# Mutating a minibinder against a Roadblock/LAMTOR2 domain-containing protein

The target is a bacterial Roadblock/LAMTOR2 domain-containing protein.

Target sequence: MSFINILKELTHVSGATGAVMLDWEGEIVADYSTSEGLELDLIGAHHGIILDIIKEAAACHYDGHKAHSNGLRVSSVIISTGGLRLIISTLKDNYYLVVTMPRSKGLASRAAYNSGKAVMKLEKEMG

Starting binder sequence: KIIKATLKIKKSKDNILVPEFDFDDATLEEIEVIFKKYMKDAIIEALDELDEEGESTKELPLTFDLN

Predicted complex (target, then binder):
């Protein structure tokens, strides 16, 4: 199954309007949208910064609590604003997946679940 | 401009973090500014509170002034 076909399937089963797979530099590897006019490349740039800041916060927290903690792993981030929801998921090799959907299309937990299944398929295709 | 948000943090038994941010009606550019300037410290504080209280879930209202 190709990267684009995995993203297309995700949009059909989850109600997502767009999905973008990005590499470690923020360059698009594959994308698919249902023609809702979302600027996926702009979202990719923003969420690279967002994910990095969250990972830094988790790392700083761990350093302050060494005696009592294991390291935290950020698997995904959910951002809702207005009628829009973004699910940003980590992939191996510092790639990542951004999924966009209308907020009205369901629960954040279900969107995270569907994104997680897509992550498993994408990582298998990456080898 | 004043932007309100809710941060929900859930820390799993496997130390996996999936934070949820619900911004009132912020643009993606405004969200990026908030993350660059304010959100790192807010997340650290929320994680510290979660550990001190011995809880696995924390939900915090946040307010940001972008002036």
């Amino acid at each position: 199954m190709s990267f684009i076909n995995i993203l297309k399937e995700l949009t059909h089963v989850s109600g997502a309007t767009g999905a973008v797979m990005l590499d470690w530099e923020g360059e698009i590897v594959a994308d698919y949208s249902t023609s809702e006019g979302l600027e996926l490349d702009l979202i990719g740039a923003h969420h690279g910064i967002i994910l990095d800041i969250i990972k830094e916060a988790a790392a700083c927290h761990y350093d302050g609590h060494k005696a009592h903690s294991n390291g935290l792993r950020v698997s995904s981030v959910i951002i809702s604003t207005g009628g829009l929801r973004l699910i940003i998921s980590t992939l191996k090799d510092n790639y990542y997946l951004v999924v966009t959907m209308p907020r009205s299309k369901g629960l954040a937990s279900r969107a995270a679940y569907n994104s997680g299944k897509a992550v498993m398929k994408l990582e298998k295709e990456m080898g | 401009k004043i932007i309100k948000a809710t941060l929900k943090i859930k820390k799993s038994k496997d130390n996996i973090l999936v934070p949820e941010f619900d911004f009132d009606d912020a643009t993606l550019e405004e969200i990026e500014v908030i993350f660059k300037k304010y959100m790192k410290d807010a997340i650290i504080e929320a994680l510290d509170e979660l550990d001190e209280e011995g809880e696995s879930t924390k939900e915090l209202p946040l307010t940001f002034d972008l002036n």

All structures and binding outcomes described here are computed predictions, not measurements.

## Step 1: E20W+K40I

Glu20, on the binder's second strand, rests against target Ile78. Lys40, on its helix, touches target Ala57 and forms a salt bridge with Glu56. Mutating both leaves predicted affinity about the same, so the starting design remains the running best. Trp20 still meets Ile78, and Ile40 adds target Ile53, a nonpolar contact that may offset the lost charge pair.

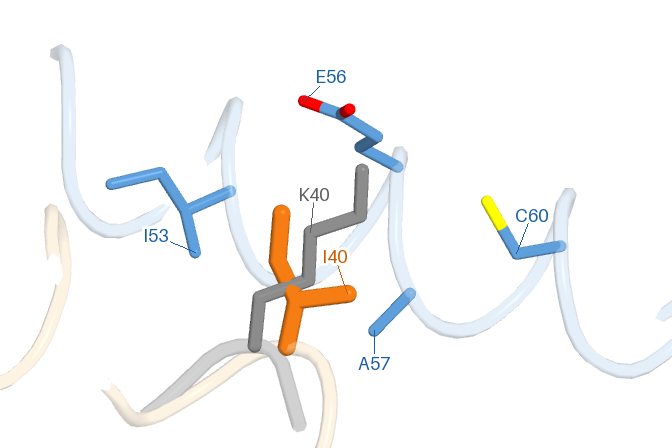
K40I beside target Ile53, Glu56 and Ala57, with the old side chain gray, the new one orange and target residues blue. In every panel, a dashed line is a polar contact in that particular model; the description keeps to bonds found in a majority of the models.

## Step 2: K11A

Lys11, on the binder's first strand, leans on target Leu72. Trimming it to alanine is expected neither to help nor to hurt, and the mutation is dropped. Ala11 hardly reaches Leu72, but binder Leu17 picks up that contact, perhaps compensating.

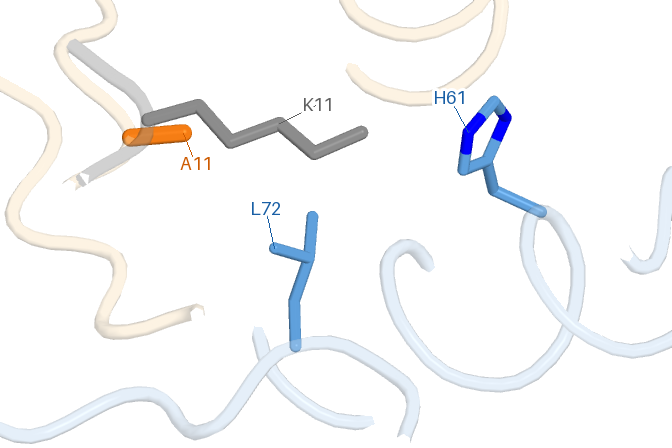
K11A with target His61 and Leu72.

## Step 3: K1S+V18N

Binder Lys1, on the first strand, has no lasting target contact, while Val18, on the second, lies against target Ser76 and Ile78. Predicted affinity increases, and the double mutant becomes the running best. Ser1 remains unengaged, whereas Asn18 hydrogen-bonds to target Ser75 and Ser76, including the Ser76 backbone. An amide plausibly suits these serines better than a nonpolar valine does, although neither mutation is tested alone.

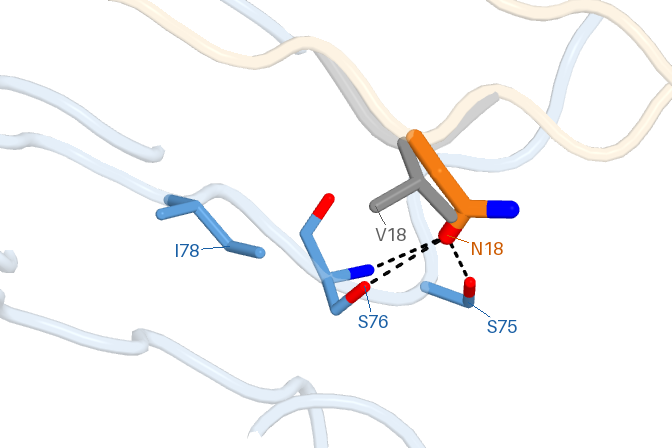
V18N with target Ser75, Ser76 and Ile78.

## Step 4: F21D

Phe21, on the binder's second strand, nestles against target Ile54, Val77 and Ile79 while its backbone pairs with Ile78 and Ser80. With aspartate here, the modelled interaction gets much weaker, and Phe21 stays. The variant cannot be placed reliably on the target. A short, charged side chain probably leaves this hydrophobic patch unfilled and is costly to remove from water.

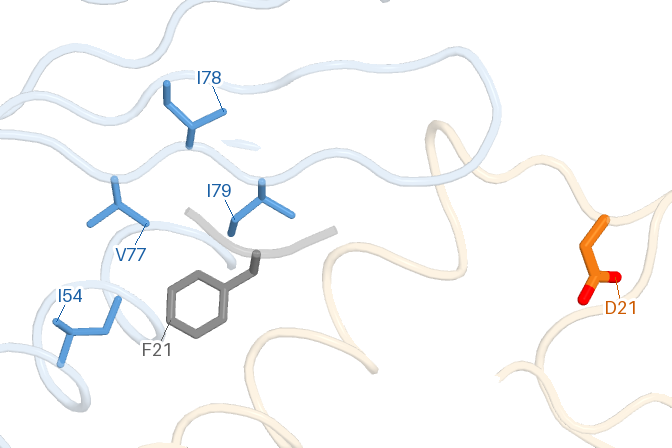
F21D, overlaid on the earlier design's pose, with target Ile54, Val77 and Ile79.

## Step 5: E32L

Glu32, on the binder's helix, touches target His46 and Ile49 and hydrogen-bonds to the histidine. Leucine performs about equally in silico and is not adopted. It keeps both neighbours without the hydrogen bond, which suggests that this bond is dispensable.

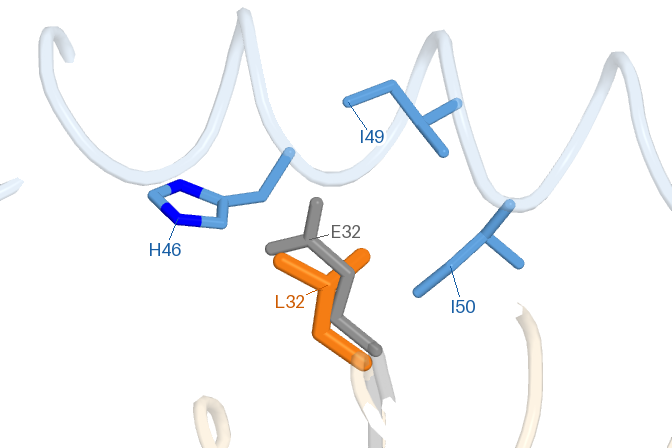
E32L with target His46, Ile49 and Ile50.

## Step 6: E32K+I43R+I44M+D51S

Along the binder's helix, Glu32 meets target His46 and Ile49, Ile43 covers target Ile54 and Ala57, Ile44 touches target Ala57 and Cys60, and Asp51 hydrogen-bonds to target His61. The combination is expected to hurt and is discarded.

The binder shifts on the target. Lys32 forms a salt bridge with target Asp52, Arg43 and Met44 move to target Cys60 and His68 respectively, and Ser51 disengages. Binder Pro19 and Phe21 both lose Ile54. Arginine may fit poorly on that nonpolar surface, but its effect cannot be separated from the others.

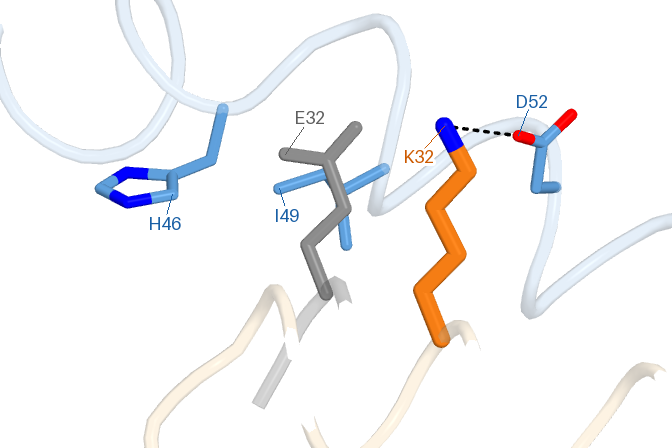
E32K with target His46, Ile49 and Asp52.

## Step 7: F23Y+A26L

Phe23, on the binder's second strand, sits against target Ile79 and pairs with the Ser80 backbone. In the following binder loop, the Ala26 backbone hydrogen-bonds to target Thr81. Predicted affinity decreases sharply, so the running best stands. No dependable pose emerges to explain why. The added hydroxyl or the bulkier loop residue may be hard to accommodate.

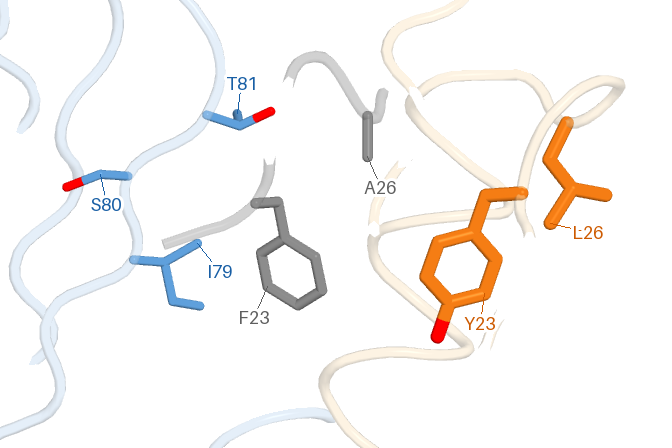
F23Y+A26L, overlaid on the earlier design's pose, with target Ile79, Ser80 and Thr81.

## Step 8: D48E

Asp48, on the binder's helix, hydrogen-bonds to target His61 and His65. Lengthening it to glutamate leaves the modelled interaction essentially unchanged, and aspartate is retained. Glu48 only grazes His61, so those hydrogen bonds appear to contribute little.

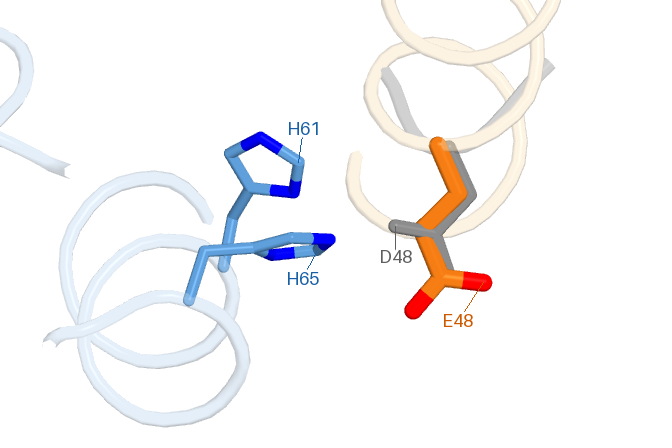
D48E with target His61 and His65.

## Step 9: D14Q+F23N+F35I+K40H

Binder loop residue Asp14 brushes target Arg73, and strand residue Phe23 meets target Ile79 and Ser80. On the binder's helix, Phe35 spans target Ile50, Ile53 and Ile54, and Lys40 engages target Glu56 and Ala57. This variant underperforms severely in silico and is set aside. Its placement is too uncertain to assign contacts. Removing both aromatic rings probably strips away important hydrophobic packing, though the other mutations may contribute.

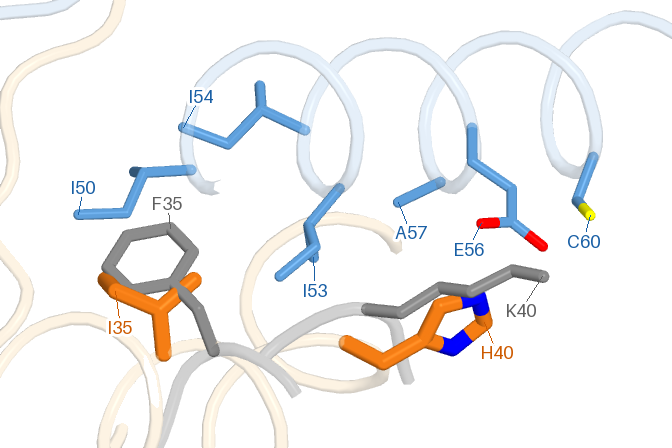
F35I+K40H with target Ile50, Ile53, Ile54, Glu56 and Ala57.

## Step 10: L17V+E32T

Leu17, on the binder's second strand, touches target Val74 and makes backbone hydrogen bonds with Arg73 and Ser75. Binder Glu32 contacts target His46 and Ile49. Predicted affinity holds roughly steady, and neither mutation is kept. Val17 preserves the backbone pairing and now touches target Leu72, while Thr32 still hydrogen-bonds to His46. The smaller residues seem able to do similar jobs.

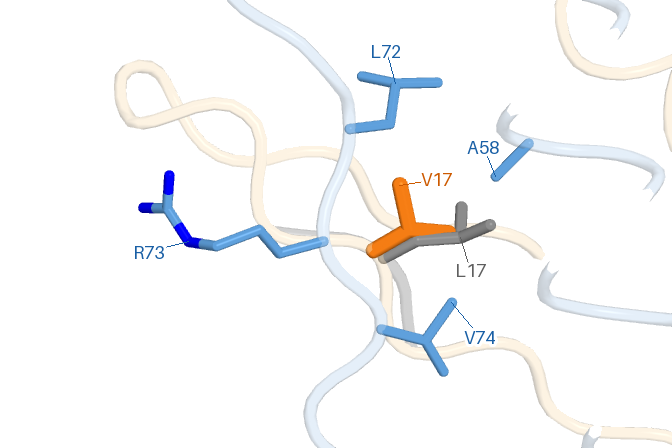
L17V with target Leu72, Arg73 and Val74.

## Step 11: I31M

Ile31, on the binder's helix, lies against target Thr81. Methionine makes no appreciable difference in silico, so isoleucine stays. Met31 reaches target Ile50 and Ile79, but binder Lys40 loses its salt bridge to target Glu56. The gains and losses may simply balance.

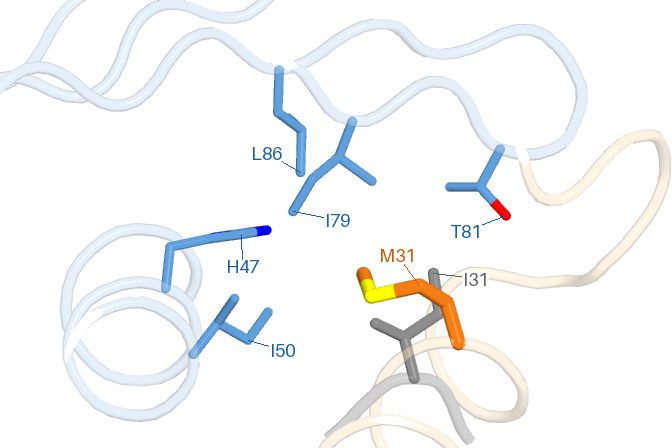
I31M with target Ile50, Ile79 and Thr81.

## Step 12: P19F

Pro19 sits within the binder's second strand, touching target Ile54 and Val77 and pairing with the Ile78 backbone. The modelled interaction gets stronger with phenylalanine, and P19F joins the running best.

Phe19 keeps those contacts, adds target Val74 and gains a backbone hydrogen bond with target Ser76, although binder Asn18 lets go of target Ser75. Proline lacks the backbone NH used in strand pairing. Its replacement therefore probably helps both by extending the pairing and by covering more hydrophobic surface.

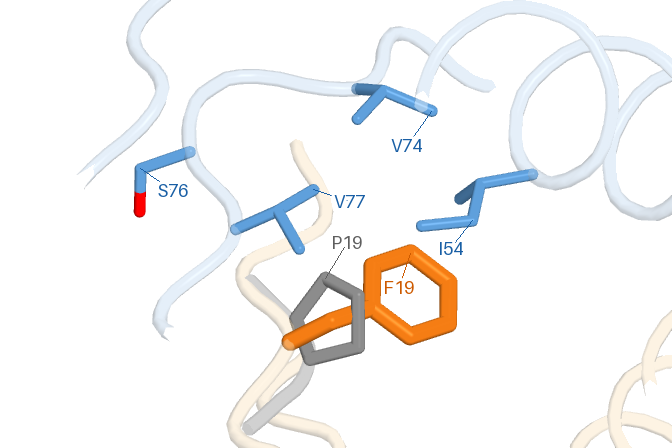
P19F with target Ile54, Val74, Ser76 and Val77.

## Step 13: L17E+F23M+E32F+D51R

On the binder's second strand, Leu17 now touches target Leu72, and Phe23 touches target Ile79. On its helix, Glu32 and Asp51 hydrogen-bond to target His46 and His61, respectively. Predicted affinity decreases, and the set is rejected.

Glu17 and Met23 keep their backbone pairing, and Phe32 spreads over target His46, Ile49 and Ile50. However, Met23 loses Ile79, Arg51 finds no stable partner, and Glu17 puts a charge against Leu72. Any of these could outweigh the added packing.

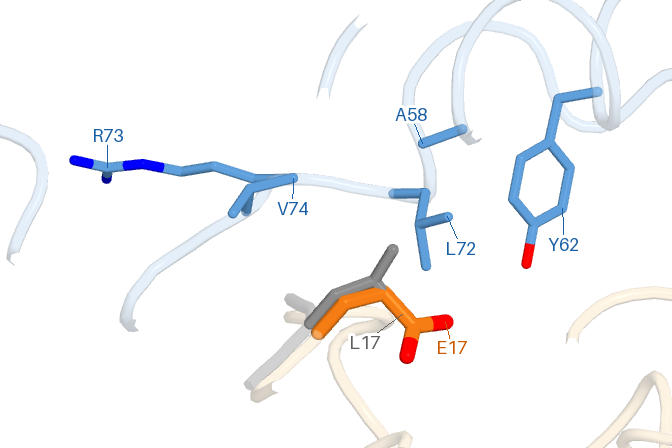
L17E with target Leu72, Arg73 and Val74.

## Step 14: N15G

Asn15, early in the binder's second strand, touches target Leu72 and pairs with the Arg73 backbone. Glycine is predicted to bind about as well and is not carried forward. The Leu72 contact disappears while the backbone bond survives, suggesting that the side chain matters little. New hydrogen bonds from binder Lys11 and Asp51 to target Tyr62 may also compensate.

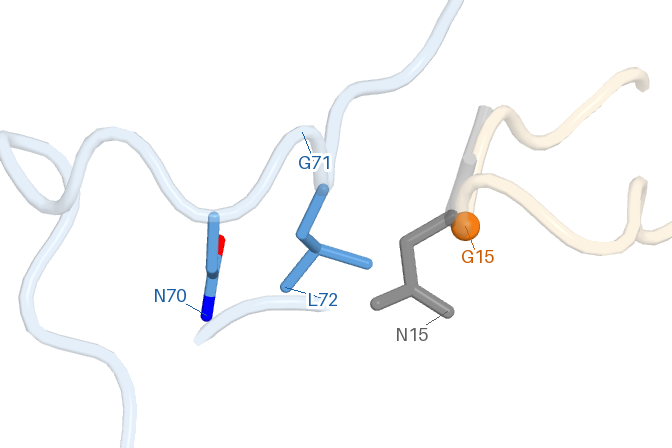
N15G with target Asn70, Gly71 and Leu72.

## Step 15: S12D+L28E+E32L+K36Q

Ser12, on the binder's first strand, makes no consistent target contact. On its helix, Leu28 touches target Leu84, Glu32 hydrogen-bonds to target His46, and Lys36 rests on target Ile49. The variant outperforms the running best in silico and replaces it.

Leu32 now lies against Ile49, Glu28 and Gln36 only skim the target, and Asp12 stays free. Leucine suits a nonpolar neighbour, but E32L alone is neutral on the earlier design of step 5. The contacts do not clearly explain the gain, which belongs to the set as a whole.

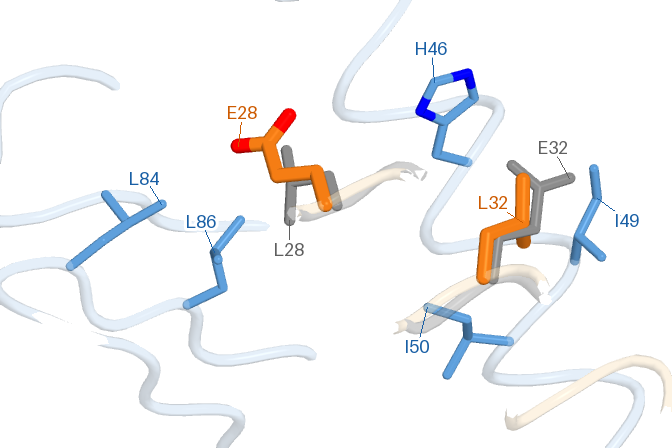
L28E+E32L with target His46, Ile49 and Leu84.

## Step 16: N15F

Binder Asn15 still contacts target Leu72 and the Arg73 backbone. Phenylalanine leaves predicted affinity about level, so asparagine remains. Phe15 keeps both contacts and adds target His68. Since glycine is also neutral, this position seems indifferent to side-chain size.

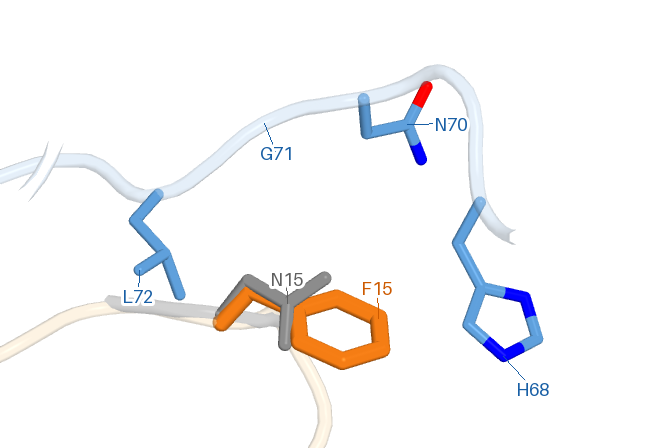
N15F with target His68 and Leu72.

## Step 17: L17A+A26E+I43A+L47F

Binder strand residue Leu17 touches target Leu72, and the loop backbone at Ala26 bonds to target Thr81. On the binder's helix, Ile43 covers target Ile54 and Ala57, and Leu47 meets target His61. These mutations are expected to hurt greatly, and none is kept.

Ala17 retains its contacts and Phe47 adds Leu72, but Glu26 loses the Thr81 bond and Ala43 scarcely reaches its former partners. Binder Phe21 also slips off target Ile79. Thinner hydrophobic packing and a disturbed loop are both plausible causes.

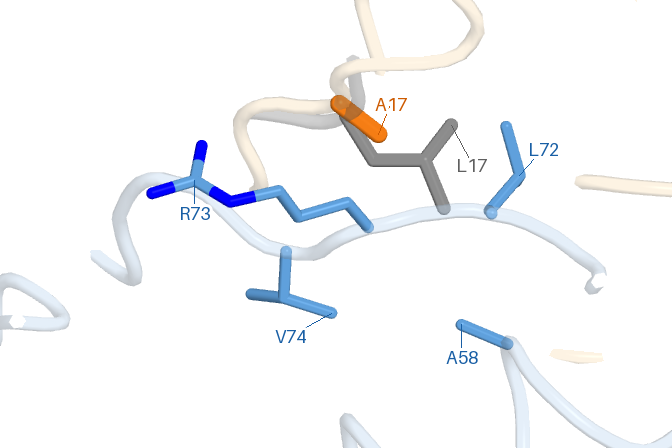
L17A with target Ala58, Leu72 and Val74.

## Step 18: F35I+K40V

On the binder's helix, Phe35 covers target Ile50, Ile53 and Ile54, while Lys40 touches target Ala57 and pairs with the charge of Glu56. The modelled interaction gets weaker, and the running best is unchanged. Ile35 falls short of Ile54, Val40 keeps only Ala57, and binder Ile43 also loses Ile54. Because step 1 tolerates losing the salt bridge, the missing ring is the likelier cause, though it is not isolated.

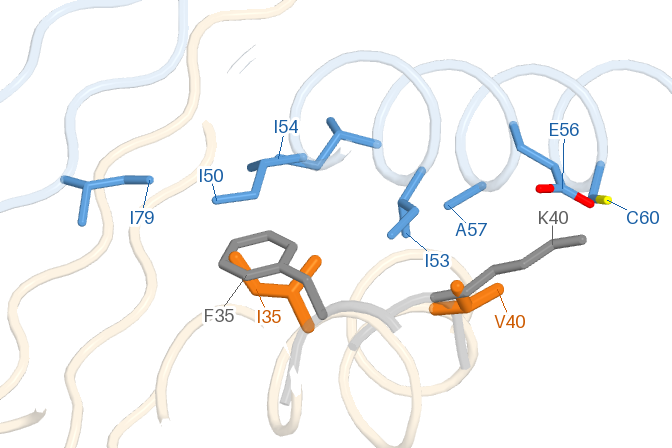
F35I+K40V with target Ile50, Ile53, Ile54, Glu56 and Ala57.

## Step 19: I31S+D48H

Binder helix residue Ile31 touches target Thr81, and Asp48, farther along that helix, hydrogen-bonds to target His61. The variant roughly matches the running best in silico and is not adopted. Ser31 and His48 make only glancing contact with those partners. Together with steps 8 and 11, this suggests that both positions are permissive.

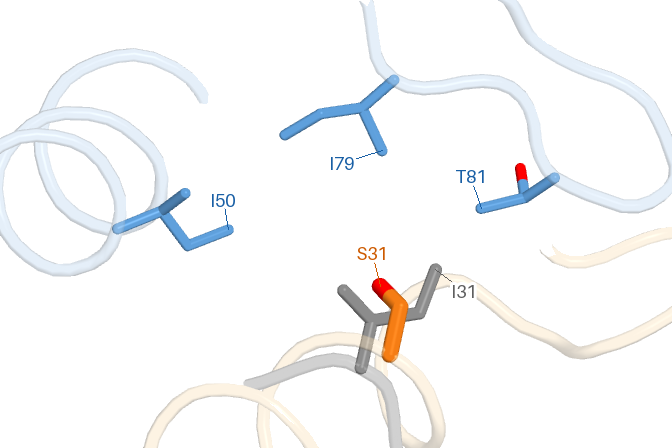
I31S with target Ile50, Ile79 and Thr81.

## K1S+S12D+V18N+P19F+L28E+E32L+K36Q

The best design overall combines the mutations of steps 3, 12 and 15. Its predicted affinity is far higher than that of the starting binder, and its interface is modelled with confidence.

Final binder sequence: SIIKATLKIKKDKDNILNFEFDFDDATEEEILVIFQKYMKDAIIEALDELDEEGESTKELPLTFDLN

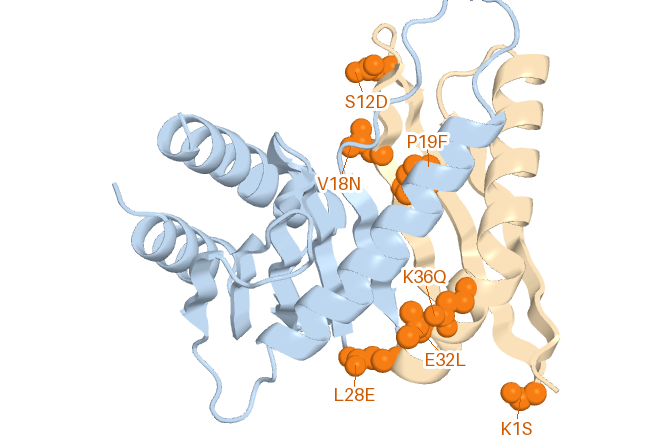
The final complex, with the target pale blue, the binder pale orange and side chains that differ from the start as orange spheres.

The predictions favor a binder strand that pairs with the target backbone from Arg73 to Ser80 and presents large hydrophobic side chains. Binder Phe19, Phe21 and Phe23 together cover target Ile54, Val74, Val77 and Ile79. On the strand's opposite face, a small polar residue such as binder Asn18 appears to suit target Ser76. From the binder's helix, Phe35 and Ile43 cover target Ile50, Ile53, Ile54 and Ala57, and bulky nonpolar residues seem preferred at both positions.

Binder positions 11, 15, 31, 32 and 48 each accept substitution with little predicted effect, and extra peripheral contacts do not reliably help. The predictions argue most directly against proline at binder position 19 and aspartate at 21. Less directly, through combined mutations, they disfavor replacing binder Phe23, enlarging Ala26, shrinking Phe35, or making Ile43 small or charged. Above all, they favor continuous strand pairing and a well-covered hydrophobic surface around target Ile54.